# Nanobody design against the energy transducer TonB of *Prevotella*

The target is the energy transducer TonB from a *Prevotella* species, numbered sequentially along the chain shown: MKTINCIIMLLGMCMTINAQGLKTYSAHISVMKVEKKVEDKVFDVVEQYPSFPGGEGAMFSYISNNLQYPEKAQKNGIQGRVFIKFIVEKDGSISNVEVNRSVDPDLDNEAMRVIKNMPKWNPAKQNGTEVRAYYYVPVAFRLK

The binder is a nanobody, numbered the same way, and its starting sequence is: EVQLVESGGGLVQAGGSLRLSCVASGISGIILFRAWYRQPPGNERDWVATIEFSSISYADSVKGRFTVSRDNAKNTLYLQMNSLEPEDTATYYCWDILNEIWGQGTLVTVSS

Predicted structure:
């Protein structure tokens, strides 16, 4: 049986007085025990999902008003919906923005840009308490 | 592992009603992006309804008769089917739009 520890190495000068002679030491590992921060769970399913300020309609208006169709993709007639996955934190900030379903590199990058620039969200709630939660937003690129 | 399980299918007479359920387990996606499809015997799979956030869309053939709803806490999508007709006979499938995963299907048979 061995204990696996997340150990922070504390680099320090070890000054030991060896009264009995034996080895070891101390620069050894003045291994500083890092308090391994247990990150809060990120919920996939919640009683109350996160929401954009003003609701879903406001979210789609924000996306529509801020979305810039990449010129190359537009010229090449590339369309589709990019699904962006991210975490809404307990304070409403967005983190871990990634493409969940890709369409085209240029569309993907633009979709991520728009999501990353969103204002803070209302966080998810579980049992009346704000929690970290995954959320997914489709960003549609359609040519008229 | 992600799984979708449909239930609630069965045999019903024309004019009757059924409520289908689609329960997700082990899934990291959220229920806000789900769809119902159906495959009539010997035919291709047809779109029935989609829910994206609070927006719900229906195929013309089921509008007014079918209603989608969901229970977010249970990660469950429902399809209430009213005024069933023999042409509604099909295997009904739940589709998770985000993970692109089908359920196993539940058979609905509407007798005339």
């Amino acid at each position: 049986m061995k204990t696996i520890n997340c150990i922070i190495m504390l680099l320090g000068m070890c000054m030991t007085i060896n009264a009995q002679g034996l080895k070891t030491y101390s620069a050894h590992i003045s291994v500083m025990k890092v308090e391994k921060k247990v990150e809060d769970k990120v919920f996939d399913v919640v009683e109350q999902y996160p929401s954009f300020p003003g609701g879903e309609g406001a979210m789609f208006s924000y996306i529509s008003n801020n979305l810039q169709y990449p010129e190359k993709a537009q010229k090449n007639g590339i369309q589709g919906r990019v699904f962006i996955k991210f975490i809404v934190e307990k304070d409403g900030s967005i983190s871990n923005v990634e493409v969940n379903r890709s369409v085209d590199p240029d569309l993907d990058n633009e979709a991520m840009r728009v999501i990353k620039n969103m204002p803070k969200w209302n966080p998810a709630k579980q049992n009346g308490t704000e929690v970290r939660a995954y959320y997914y937003v489709p960003v549609a690129f359609r040519l008229k | 592992e992600v799984q979708l399980v449909e239930s609630g299918g069965g045999l019903v007479q024309a004019g009757g009603s059924l409520r289908l359920s689609c329960v997700a387990s082990g899934i990291s996606g959220i229920i806000l992006f789900r769809a119902w499809y159906r495959q009539p015997p010997g035919n291709e799979r047809d779109w029935v309804a989609t829910i994206e956030f609070s927006s719900i869309s229906y195929a013309d053939s089921v509008k007014g008769r079918f209603t989608v709803s969901r229970d977010n806490a249970k990660n469950t999508l429902y399809l209430q089917m009213n005024s069933l007709e023999p042409e509604d006979t099909a295997t009904y499938y739940c589709w998770d739009i985000l993970n692109e995963i089908w359920g196993q299907g539940t058979l609905v048979t509407v007798s005339s």

Structures and binding changes alike are computed here; none of them is measured in the lab.

## 1. I30P

Mutant I30P against the starting design: predicted worse. I30 sits in CDR1 and packs against three of the target's tyrosines, Y49, Y135 and Y136. With P30 the model settles on no reliable placement, so its contacts can't be read. Proline is smaller and more rigid than isoleucine, which may upset the loop. The starting design remains the best design so far.

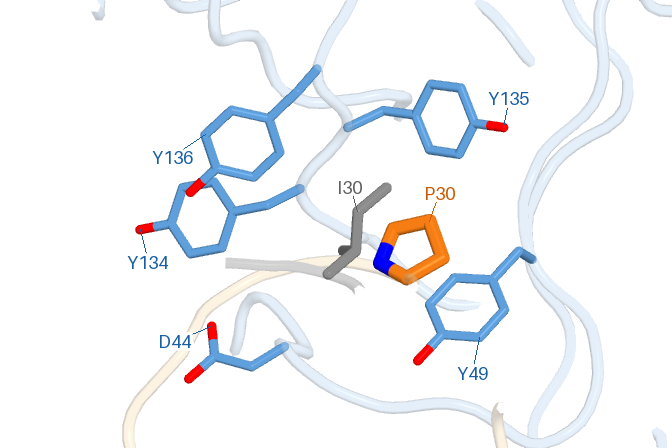
Close-up of I30P near the target's Y49, Y135 and Y136, with the old side chain gray, the new one orange and the target blue. Here and below, any dashes link polar atoms that lie close in one sampled model; the text goes by what most predictions agree on, which may be fewer bonds.

## 2. S28G and I30F

With S28G and I30F together, the binder is predicted to hold the target more firmly. S28, also in CDR1, rests on the target's D44 and makes a backbone H-bond to Y136; G28 has only faint contact with either. F30 keeps all three tyrosine contacts of I30. The contacts don't explain the gain, and neither swap can claim it alone. This mutant becomes the best design so far.

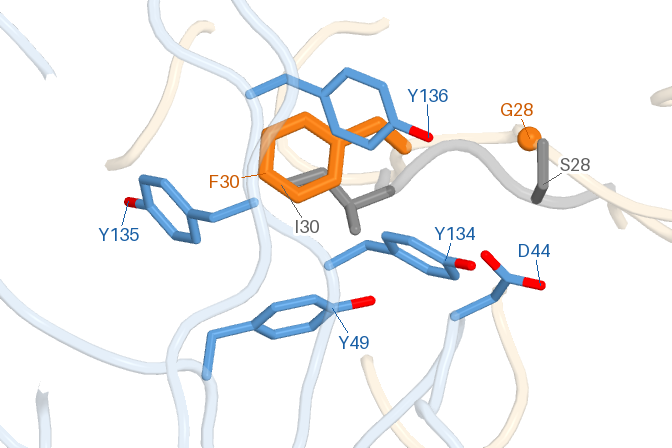
Close-up of S28G and I30F beside the target's D44, Y49, Y135 and Y136.

## 3. F30W

For binding to the target, F30W is predicted to be very harmful. W30 still packs on the target's Y49, Y135 and Y136, but its neighbor I31 loses its packing on Y49. Tryptophan is the largest side chain, so crowding is a plausible reason. F30 stays.

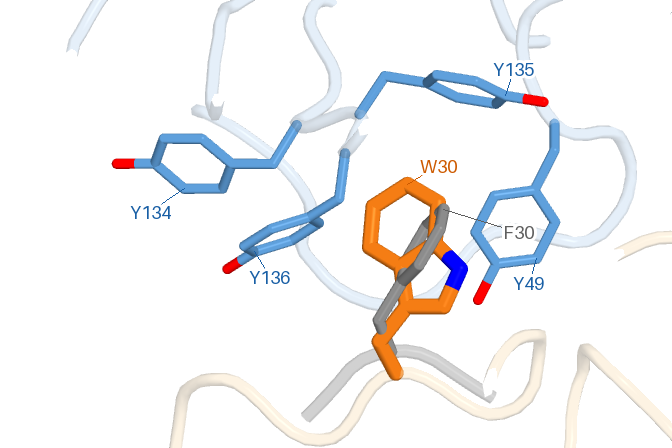
Close-up of F30W against the target's Y49, Y135 and Y136.

## 4. G28T

Note that G28T is expected to weaken the complex. G28 hardly meets the target, whereas T28 packs on the target's V45. A new contact thus comes with a poorer prediction, and nothing in the contacts says why. G28 is kept.

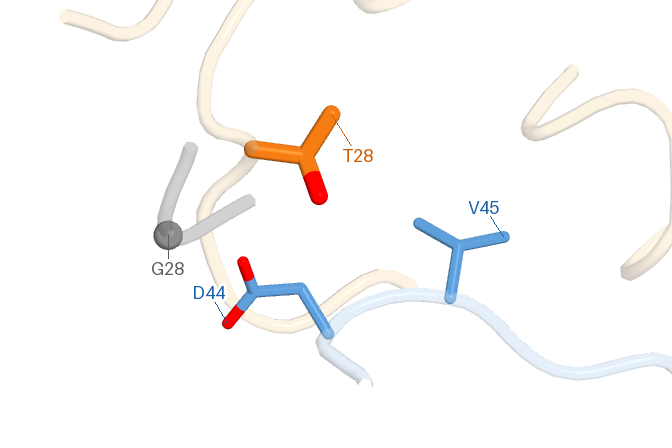
Close-up of G28T near the target's D44 and V45, with the old binder laid onto the new pose.

## 5. F53L

F53L appears, by prediction, to improve binding to the target. F53, in CDR2, packs on the target's E56, M59, F60, Y135 and P138. L53 keeps E56, F60 and Y135 but gives up M59 and P138. Elsewhere, the binder's E100 stops packing on the target's R101, though their salt bridge remains. Fewer contacts accompany a better result; perhaps the smaller leucine fits with less strain. L53 is carried forward.

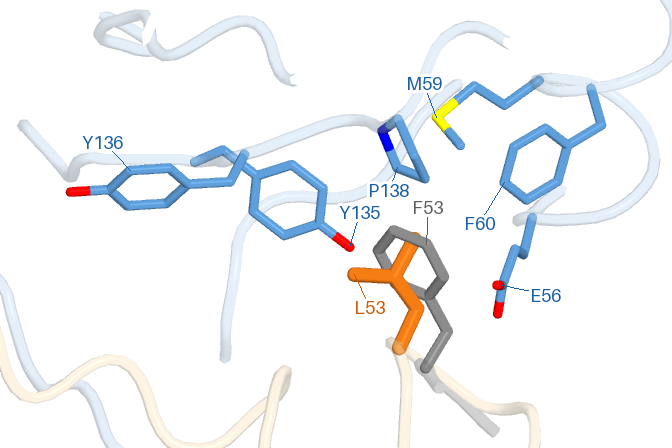
Close-up of F53L near the target's E56, M59, F60, Y135 and P138.

## 6. L53R and S54T

If L53R and S54T are tested together, they should come out far behind the best design so far, on this prediction. R53 packs on the target's E56, F60, Y135 and P138 and adds a salt bridge with E56. Next door, S54 makes two H-bonds to E56, one from its backbone; T54 keeps only the other. Around them, E100 regains packing on R101 while I31 loses Y49. A charged side chain may be costly beside F60 and Y135, even with a partner in E56, but the two swaps can't be separated. Neither is kept.

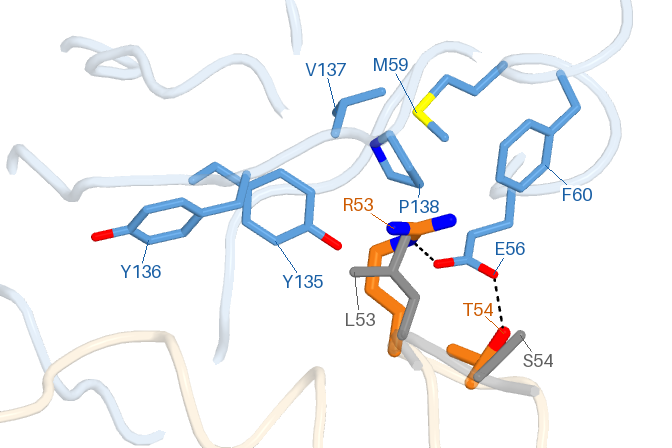
Close-up of L53R and S54T near the target's E56, F60, Y135 and P138.

## 7. F30I and E100R

Mutant F30I plus E100R against the best design so far: predicted better. F30I restores the starting residue, and I30 now packs on the target's Y49 and Y136 but not Y135. In CDR3, E100 has a salt bridge with the target's R101; R100 gives that up and packs on R101 despite the like charge. I31 also loses its packing on Y49. Charge alone would argue against E100R, so the contacts leave the gain unexplained, and it belongs to the pair. Both swaps are carried forward.

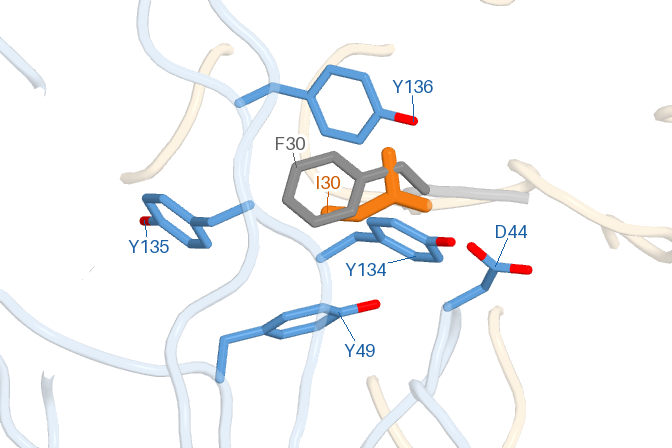
Close-up of F30I near the target's Y49, Y135 and Y136.

## 8. F33L

With F33L, the binder is predicted to hold the target much less firmly. F33, in CDR1, packs on the target's F83, Y136 and P138. L33 keeps only F83. Leucine is smaller and has no aromatic ring, so it probably fills this spot poorly. F33 stays.

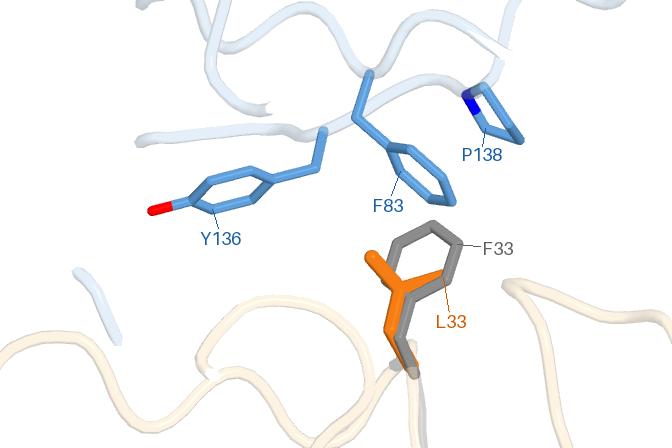
Close-up of F33L against the target's F83, Y136 and P138.

## 9. F33M and R100H

For binding to the target, F33M with R100H is predicted to be very harmful. Neither M33 nor H100 gets a dependable placement, so there are no new contacts to compare with F33's packing on F83, Y136 and P138, or R100's on R101. Methionine, like leucine, lacks the aromatic ring, which may matter here, though R100H may share the blame. Both swaps are dropped.

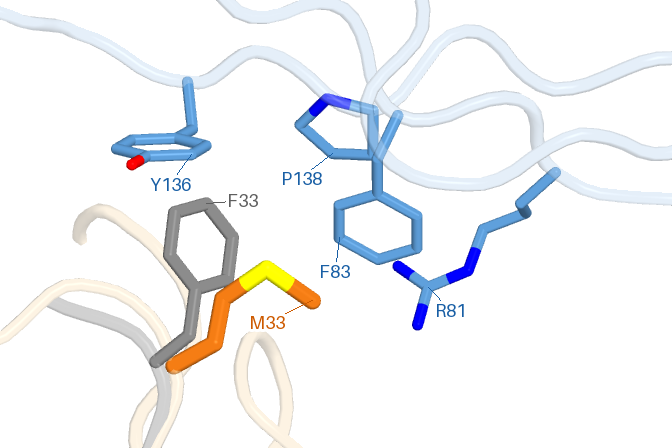
Close-up of F33M near the target's F83, Y136 and P138, with the mutant laid onto the earlier design's pose.

## 10. I31V

Note that I31V is expected to strengthen the complex. I31, in CDR1, only grazes the target's Y49, and V31, slightly smaller, does the same. The neighboring I30 loses its packing on Y49 and keeps Y136. These contacts offer no reason for the improvement. V31 joins the best design so far.

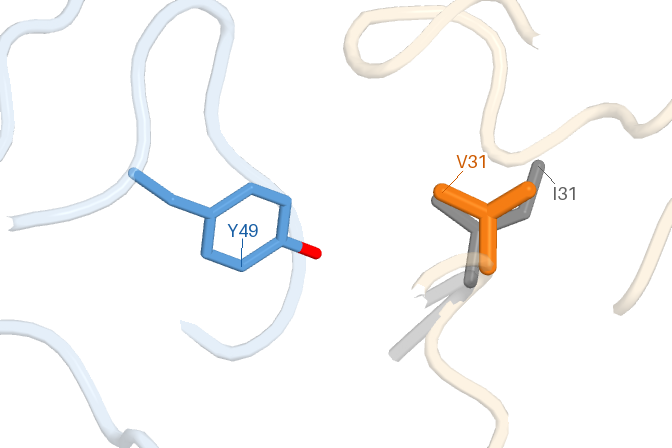
Close-up of I31V beside the target's Y49.

## 11. F33P and S54D

F33P and S54D together appear, by prediction, to impair binding to the target severely. Neither new residue is placed with any confidence. F33 gives up an aromatic side chain, and S54, which H-bonds to the target's E56, becomes an aspartate with the same negative charge as E56. Either change could hurt, and this mutant can't say which does. F33 and S54 stay.

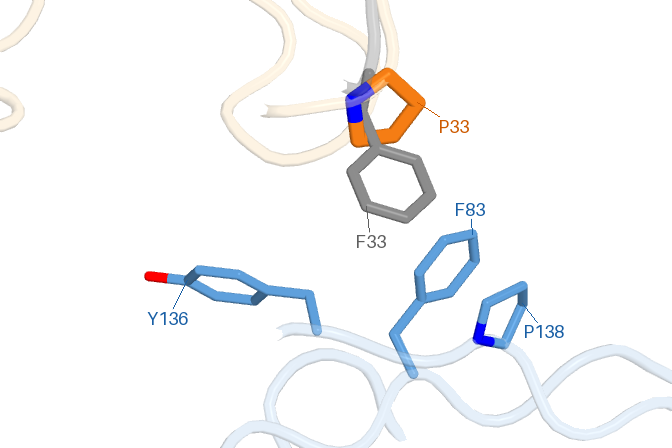
Close-up of F33P near the target's F83, Y136 and P138, with the mutant laid onto the earlier design's pose.

## 12. L53Y

If L53Y is tested, it should come out far behind the best design so far, on this prediction. Y53 packs on the target's E56, M59, F60, Y135 and P138, and its side chain H-bonds to the backbone of Y136. That is more contact than L53 makes, so contact alone doesn't decide the matter; the larger side chain may be crowded. L53 is kept.

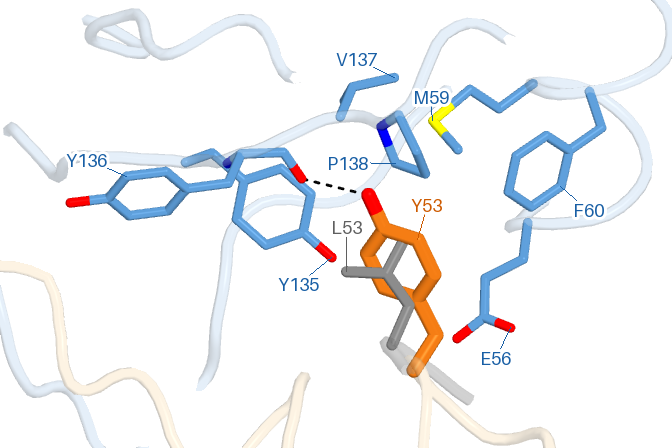
Close-up of L53Y near the target's E56, M59, F60, Y135, Y136 and P138.

## 13. I30A and L53F

Mutant I30A plus L53F against the best design so far: predicted far worse. A30 packs on the target's Y49 instead of Y136. F53 adds M59 and P138 to the contacts L53 has, and the binder's G29 gains a backbone H-bond to D44. Alanine's small side chain may leave I30's space partly empty, but the pair alone doesn't divide the loss. Neither swap is kept.

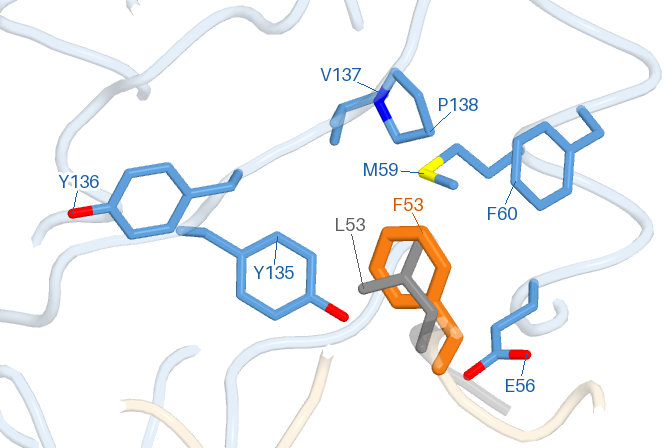
Close-up of L53F near the target's E56, M59, F60, Y135 and P138.

## 14. L53D

With L53D, the binder is predicted to hold the target much less firmly. D53 has no trustworthy placement, whereas L53 packs on the target's E56, F60 and Y135. A negative charge is likely unwelcome beside E56, which carries the same charge. L53 stays.

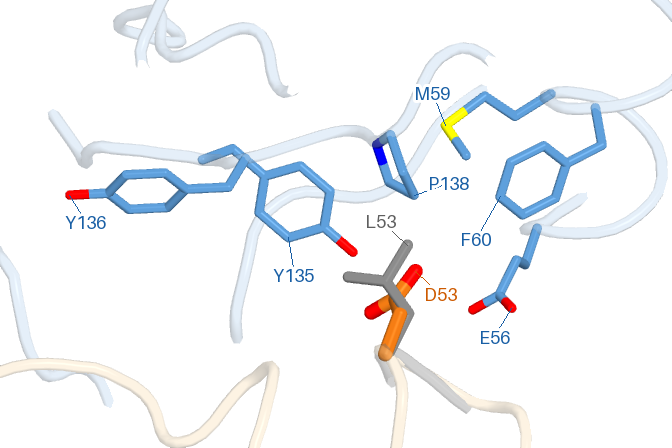
Close-up of L53D near the target's E56, F60 and Y135, with the mutant laid onto the earlier design's pose.

## 15. L32A and F33S

For binding to the target, L32A with F33S is predicted to be very harmful. L32 packs on the target's Y49 and Y135, and F33 on F83, Y136 and P138; neither replacement is placed reliably. Both swaps cut away hydrophobic bulk, a likely reason for the loss, though their shares can't be told apart. Both original residues remain.

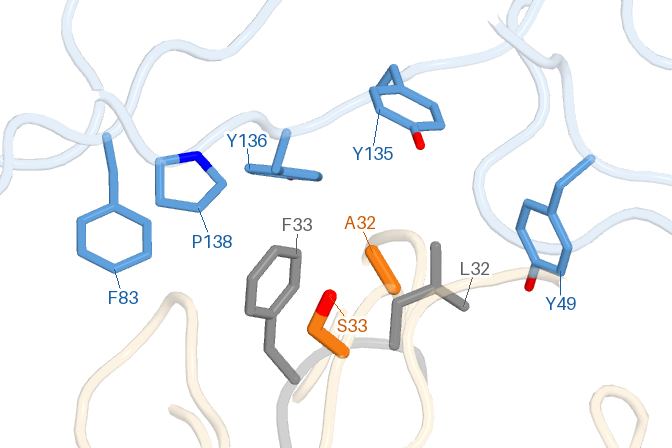
Close-up of L32A and F33S near the target's Y49, F83, Y135, Y136 and P138.

## 16. L53H

Note that L53H is expected to weaken the complex greatly. H53 packs on the target's E56 and Y135 but loses F60. Its side chain gains H-bonds to Y135 and to the backbone of Y136. Those bonds don't rescue the prediction, perhaps because a polar ring replaces a greasy side chain. L53 is kept.

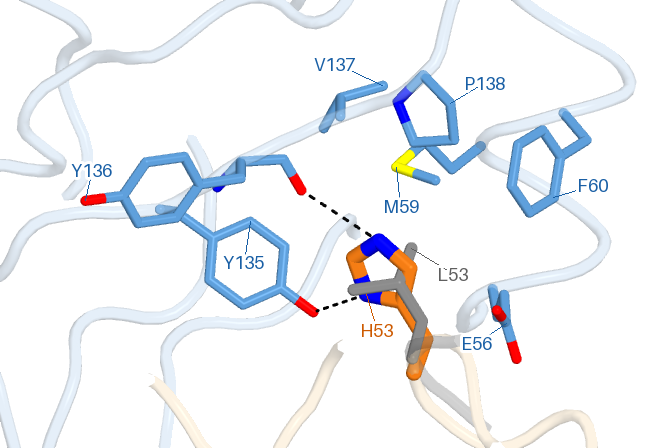
Close-up of L53H near the target's E56, F60, Y135 and Y136.

## 17. L53F

L53F appears, by prediction, to impair binding to the target. F53 again reaches M59 and P138 as well as E56, F60 and Y135, and I30 regains packing on Y49. The extra contacts don't help, which fits the idea that leucine's smaller size suits this spot. The loss is milder than when I30A comes along, so I30A probably does harm of its own. L53 stays.

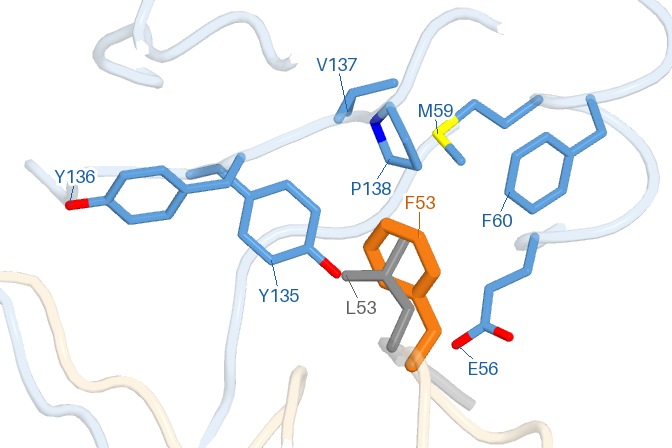
Close-up of L53F near the target's E56, M59, F60, Y135 and P138.

## The final design

The best design overall is the mutant from trial 10, predicted to be far better than the start. It differs by S28G, I31V, F53L and E100R; position 30 is isoleucine again. Its sequence is: EVQLVESGGGLVQAGGSLRLSCVASGIGGIVLFRAWYRQPPGNERDWVATIELSSISYADSVKGRFTVSRDNAKNTLYLQMNSLEPEDTATYYCWDILNRIWGQGTLVTVSS

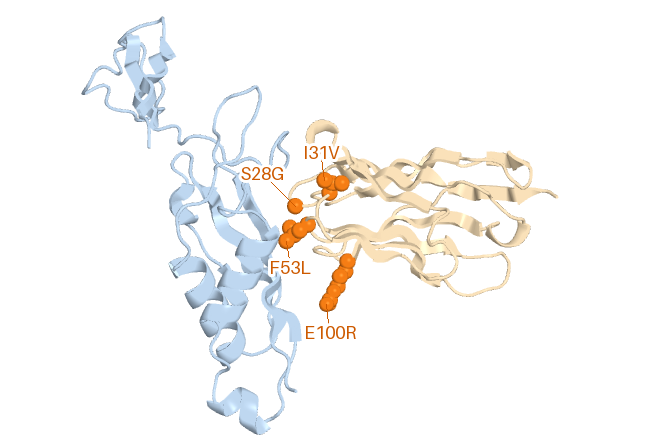
The whole final complex, with the target pale blue, the binder pale orange and the side chains that differ from the start shown as orange spheres.

## What this target wants from a binder

The predictions favor a hydrophobic CDR1 and CDR2 surface against the target's tyrosines, F60, F83 and P138. Position 33 wants phenylalanine: L33 alone is far worse, and the mutants carrying M, P or S there fail too, though each has a second swap. Position 53 wants leucine. Phenylalanine is worse, and tyrosine, histidine and aspartate are far worse, as is arginine alongside S54T. Extra contacts or H-bonds there are no guarantee of a better design.

Position 30 suits a mid-sized hydrophobic side chain; tryptophan and proline do worse, and alanine probably does. Valine is favored at 31, and glycine over threonine at 28, for reasons the contacts don't show. L32 and S54 are best left alone, but they are changed only alongside other swaps, so that advice is tentative. So is R100, which arrives with F30I and sits near the like-charged R101.

Other contacts go untested: E52's salt bridge with the target's R81, the backbone H-bonds from I97 and L98 to R101, and the framework residues N72, A73 and N75 against E47, Y49 and V45. Keeping them is the cautious choice. Above all, avoid charge at 53, and avoid losing the aromatic ring at 33.